Side-chain replacements in a minibinder for a Clostridium GTP-binding protein

The surface covered by this 77-residue binder spanned a helical stretch, several strands and nearby loops of its target, a GTP-binding protein (possibly a single domain of it) from an unclassified Clostridium. All structures and binding changes described here were computed, not measured.

Target sequence: MESYDIELKDRPAFLAANKMFETFSIDKLRAFSEEEIDKILLSLNQQEYGFIVRAKGIVQLSTKKLVYFDYTPHHYHWEYLETVKITKVTVIGSNLDKKKIVGIFY

Starting binder: QLFAFFGAPPSLLRGAAIDLDREEGNPSIADFFFDGMSRREAKREARAYKRYYKKHGNKIAKLMYLLLEEWLEVQEQ

The predicted pose of the binder on its target:
Amino acid sequence: MESYDIELKDRPAFLAANKMFETFSIDKLRAFSEEEIDKILLSLNQQEYGFIVRAKGIVQLSTKKLVYFDYTPHHYHWEYLETVKITKVTVIGSNLDKKKIVGIFY
Amino acid sequence: QLFAFFGAPPSLLRGAAIDLDREEGNPSIADFFFDGMSRREAKREARAYKRYYKKHGNKIAKLMYLLLEEWLEVQEQ
């Protein structure tokens, strides 16, 4: 038992992050093409959305297949999922423009 | 809410799990941000943020660097 989650949560950087960053989720999601996925993920660094530090989601393609994605400003990754039928996108960042971000995914 | 992904593929569980037990609104920053992040990924992100804040003085980049370094300390033996 070497991890101290309580201690980590009380550290100065974690306390400051809880004050500076916000999170929200999007449950109403449109279908996407495979070509769109890379373009959408590359667009998430644009200033009009605010500063997104991480975004994760499961979205459905027009082919009915599901895709998991994981985004940071320095790296993104996506992969197919086989069995999960739940879609959701969760975003964390600073000064987020919720309406514009929702407009990417809804 | 229970985790809807208990039967999820191993690649989802290993590479980039989504924690669906979080309530709407504001899960812990640490819980969401670090979920599915490896030590190697965290080190890469920390170096990128440190470089950026040293060059531009951006306070968000400074916070991200410190956050990642504190998380990495806890991951040690």

Each candidate was made from, and compared with, the best design so far, called the working design. Replaced residues always belong to the binder, and the residues they touch to the target.

1. Leu20 to Trp was paired with Ile60 to Trp. Leu20, in a loop, had no steady contact, while Ile60, in helix 4, lay against the target's Phe21 and Phe51. The predicted effect on affinity was detrimental. No reliable pose emerged; tryptophan may have been too bulky between the two rings, though either replacement could have been responsible.

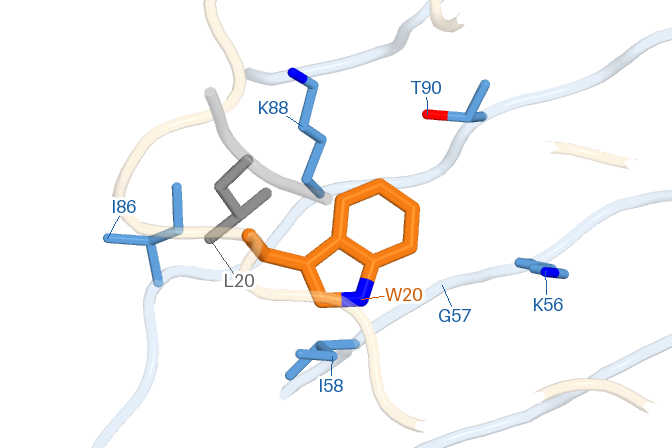
Leu20 to Trp near the target's Lys56, Ile58 and Lys88, with the old side chain gray, the new one orange and target residues blue, as in all close-ups. The close-ups each come from a single predicted structure, whose polar contacts are dashed; only those that persist from model to model count as bonds in the text.

2. Leu12 to Ala shortened a loop residue touching Tyr68, and Ala48 to Arg lengthened a helix 3 residue touching His74. The interface was predicted to bind worse. Arg48 still met His74, but Ala12 had no steady partner, and the binder shifted, separating its Glu45 from the target's Thr72. Lost hydrophobic packing or crowding by arginine could explain this.

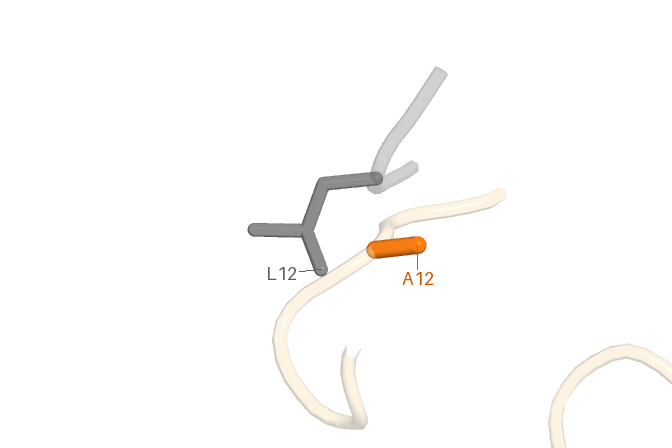
Leu12 to Ala, with the old binder laid onto the new pose and no target residue close enough to draw.

3. Tyr49 to Met altered a helix 3 contact with Phe51 and His74, and Leu63 to Glu a helix 4 contact with Ala13, Ala16, Ala17, Met20 and Phe21. Computationally, this candidate bound comparably to the working design, which was retained. Met49 added Pro73, whereas Glu63 kept only Met20, so gains and losses may have cancelled.

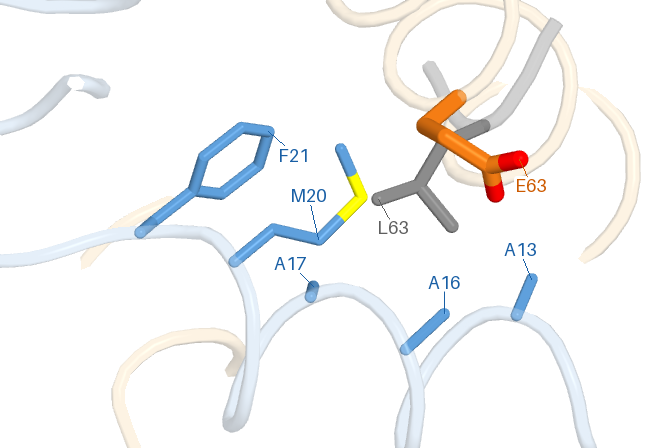
Leu63 to Glu beside the target's Ala13, Ala16, Ala17, Met20 and Phe21.

4. Asp35 to Glu came with Glu70 to Lys. Asp35, in a loop, made backbone hydrogen bonds to Arg54 and Lys56 and a salt bridge to Lys56; Glu70, in helix 4, rested against Arg11. Scoring suggested much poorer binding, and the binder could not be placed with confidence. Repulsion between the new lysine and the target's Arg11 was one plausible cause.

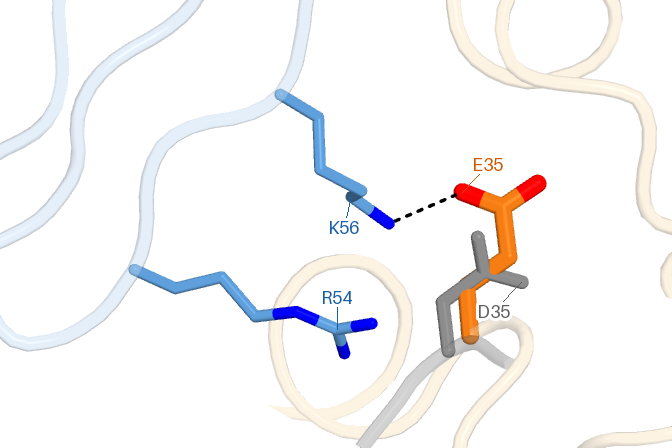
Asp35 to Glu beside the target's Arg54 and Lys56.

5. Ile18 to Gly changed a strand residue with no steady partner, and Glu70 to Tyr changed the neighbor of the target's Arg11. The expected effect on affinity was unfavorable. Tyr70 only grazed Arg11 and Phe14, and the binder's Glu73 lost its salt bridge to Arg11. The ring may have fitted poorly, or glycine may have loosened the binder's strand.

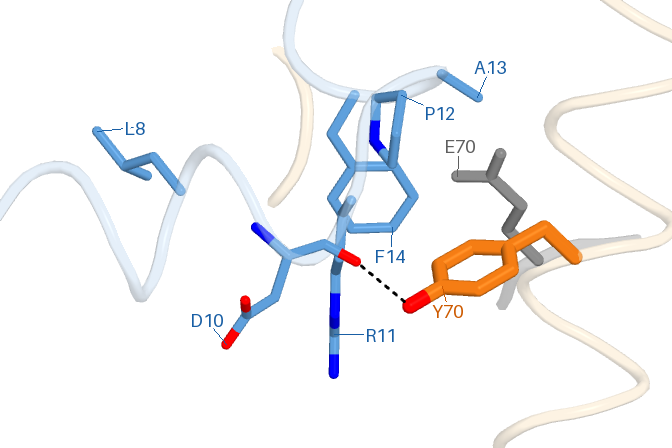
Glu70 to Tyr near the target's Arg11 and Phe14.

6. Asp35 to Ser removed the charge paired with Lys56, and Tyr49 to Arg replaced the ring against Phe51 and His74. The interface was predicted to bind far worse, with no dependable pose. Losing a salt bridge and placing a charge against the target's Phe51 could both have contributed.

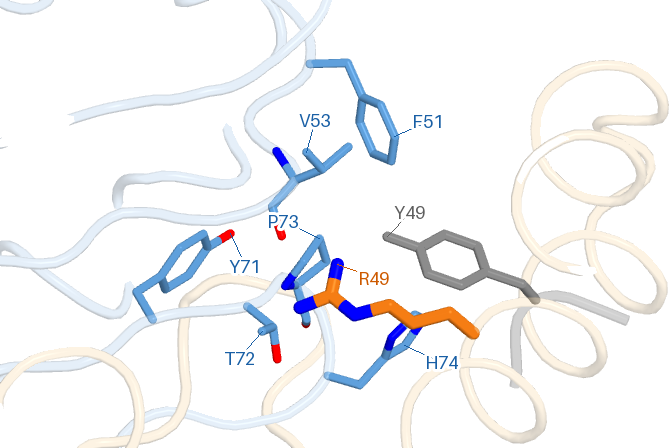
Tyr49 to Arg, laid onto the earlier design's pose, near the target's Phe51, Val53 and His74.

7. Leu13 to Thr changed a single loop residue that had no steady contact. Computationally, this candidate bound favorably, and it became the working design. The pose shifted, but Thr13 found no steady partner either, so direct contacts did not explain the gain.

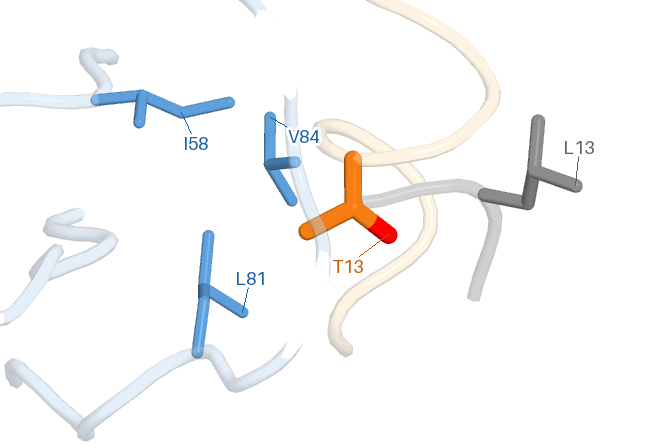
Leu13 to Thr, with the old binder laid onto the new pose, near the target's Ile58, Leu81 and Val84.

8. Phe5 to Leu, at a helix 1 position without steady contact, accompanied Tyr49 to His, at the contact with Phe51 and His74. Scoring suggested far poorer binding, and no trustworthy pose was found. Histidine may have offered too little nonpolar surface, although the helix 1 replacement could also have mattered.

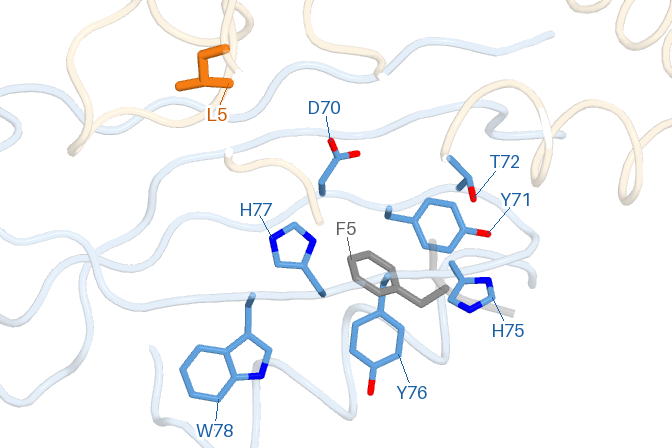
Phe5 to Leu, laid onto the earlier design's pose, near the target's Thr72, His75 and Trp78.

9. Phe3 to Gln changed another helix 1 residue lacking a steady partner. With it came Glu70 to Leu, where glutamate now touched Arg11 and hydrogen-bonded to the backbone of Ala13. The predicted effect on affinity was strongly detrimental. Gln3 brushed Gln46 and Gln47, Leu70 met Leu8 and Arg11, and the binder's Ile29 lost its backbone bond to the target's Asn18. Leucine's side chain cannot hydrogen-bond, which perhaps helped unseat the binder.

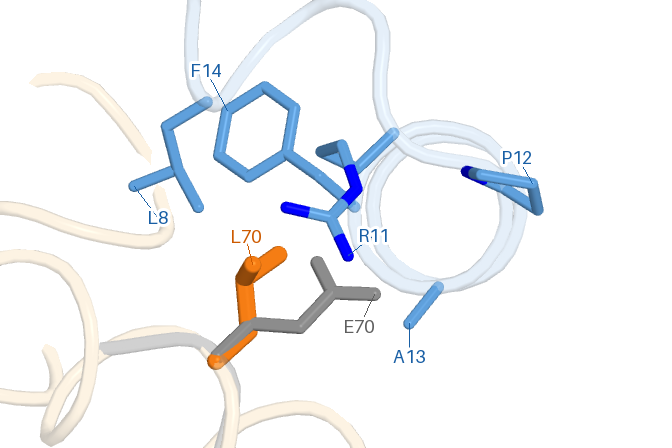
Glu70 to Leu near the target's Leu8, Arg11 and Ala13.

10. Asp31 to Asn neutralized a helix 2 residue with no steady contact. The interface was predicted to bind much worse. Asn31 gained no partner, but the binder moved and its Ile29 let go of the target's Asn18 and Glu22. The aspartate may have helped position helix 2 indirectly.

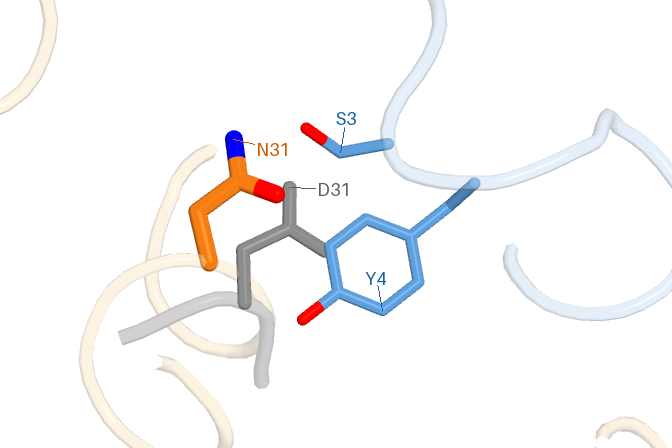
Asp31 to Asn near the target's Ser3 and Tyr4.

11. Asp21 to Glu lengthened a loop residue that skimmed Lys88, and Tyr49 to Trp enlarged the ring against Phe51 and His74. Computationally, this candidate compared favorably, and both replacements were carried forward. Glu21 had no steady contact, while Trp49 kept both partners and added Val53 and Pro73. The broader ring probably covered this largely nonpolar patch more fully, though its contribution was not isolated.

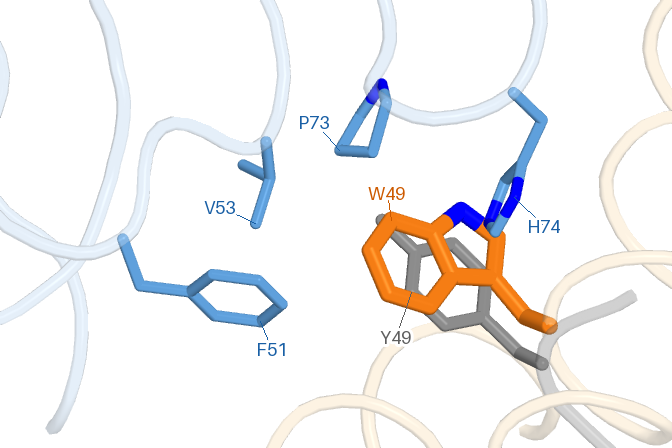
Tyr49 to Trp against the target's Phe51, Val53, Pro73 and His74.

12. Glu24 to Asp shortened a loop residue without steady contact, and Ile29 to Arg replaced a helix 2 residue lying on Asn18 and Phe21. Scoring suggested poorer binding. Arg29 hydrogen-bonded to Asn18 and the Phe21 backbone and reached Ile92, but the binder's Phe5 and Phe6 lost the target's Lys56 and Ile58, respectively. The shift in pose may have cost more than the new bonds supplied.

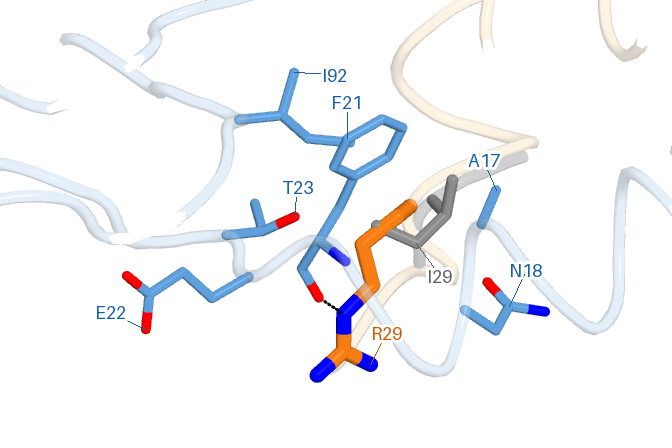
Ile29 to Arg near the target's Asn18, Phe21 and Ile92.

13. Ile60 to Val trimmed the residue against Phe21 and Phe51, and Glu70 to Asn neutralized the one against Arg11 and Ala13. The predicted effect on affinity was beneficial, and this became the working design. Val60 kept both rings and added Met20, while Asn70 hydrogen-bonded to Arg11. A snugger hydrophobic fit, the new polar bond or both may have helped.

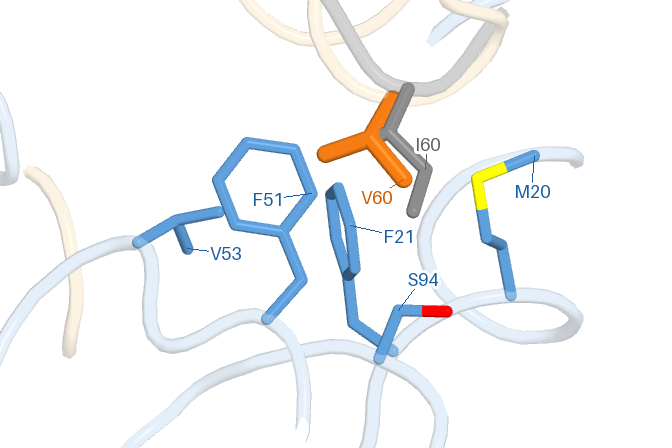
Ile60 to Val beside the target's Met20, Phe21 and Phe51.

14. Phe33 to Ile changed a helix 2 residue that touched Val53 and Arg54 and made a backbone hydrogen bond to the latter. Alongside it, Asn70 to Glu restored the starting residue in place of the asparagine bonded to Arg11. The interface was predicted to bind better, and both replacements were kept. Ile33 retained Val53 and the backbone bond and added Phe21 and Ile92, while Glu70 settled against Phe14. The branched side chain plausibly suited this hydrophobic cluster better than a flat ring.

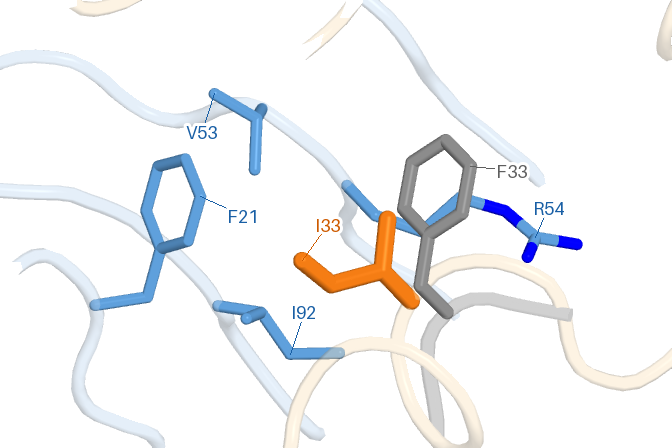
Phe33 to Ile among the target's Phe21, Val53, Arg54 and Ile92.

15. Ile29 to Val shortened a residue that now touched Ala17, Phe21, Glu22, Thr23 and Ile92 and made a backbone bond to Asn18. Met37 to Asp changed a loop residue resting on Arg54. Computationally, this candidate bound very unfavorably. Val29 held only Phe21, and Asp37 formed no steady contact despite its complementary charge. Lost packing at both sites was the likely cause.

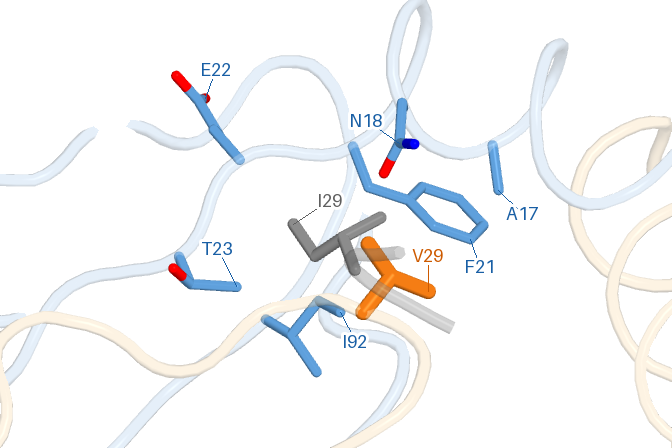
Ile29 to Val near the target's Ala17, Asn18, Phe21 and Ile92.

16. Asp35 to Glu, at the link to Arg54 and Lys56, was now paired with Lys59 to Arg, a helix 4 contact with Met20. Scoring suggested essentially unchanged binding, so the working design stayed. Glu35 kept the backbone bonds without the salt bridge, and Arg59 still touched Met20. This tolerance cast suspicion on the binder's Lys70 in candidate 4, although the surrounding sequence had since changed.

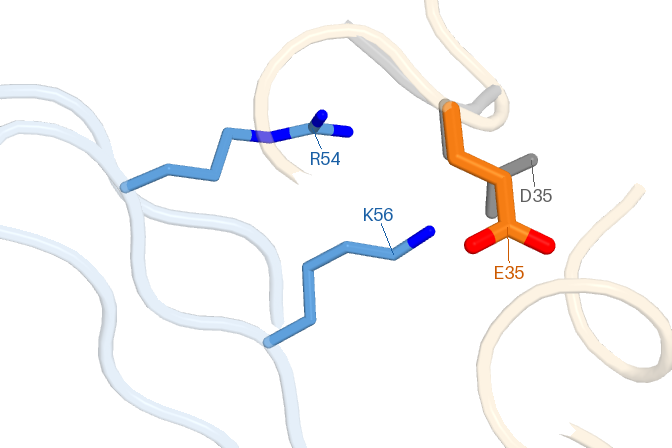
Asp35 to Glu next to the target's Arg54 and Lys56.

17. Leu63 to Phe enlarged the residue covering Ala13, Ala16, Ala17, Met20 and Phe21. The predicted effect on affinity was detrimental. Phe63 lost Ala13, and in the shifted pose the binder's Ile29 left the target's Ala17 and Glu22. The rigid ring was probably too large for this shallow site.

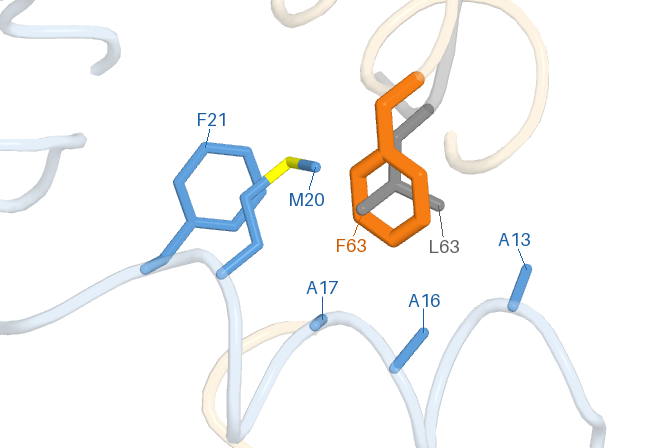
Leu63 to Phe against the target's Ala16, Ala17, Met20 and Phe21.

The best design was candidate 14, carrying Leu13 to Thr, Asp21 to Glu, Phe33 to Ile, Tyr49 to Trp and Ile60 to Val. It had a confidently modelled interface and was predicted to bind far better than the start.

Final binder: QLFAFFGAPPSLTRGAAIDLEREEGNPSIADFIFDGMSRREAKREARAWKRYYKKHGNKVAKLMYLLLEEWLEVQEQ

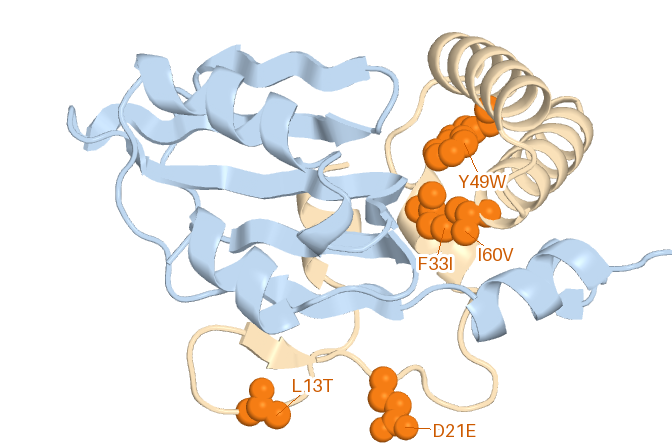
The final complex, with the target pale blue, the binder pale orange and side chains differing from the start as orange spheres.

The predictions favored branched aliphatic side chains around the target's Phe21: the binder's Ile29, Ile33, Val60 and Leu63, with Met64 and Leu67 extending the cover toward Val53 and Phe14. Binder position 49 did best with a large, mostly nonpolar ring over the target's Phe51, Val53, Pro73 and His74. The favored polar links were backbone bonds to the target's Asn18, Arg54 and Lys56, with an acidic residue at binder position 35 and glutamate or asparagine at 70. Away from direct contact, the binder's Thr13 and Asp31 were worth keeping.

The clearest things to avoid, each tested alone, were asparagine at binder position 31 and phenylalanine at 63. Less certainly, because they came in pairs, the predictions disfavored arginine or valine at 29, serine at 35, arginine or histidine at 49, tryptophan at 60, and lysine, tyrosine or leucine at 70.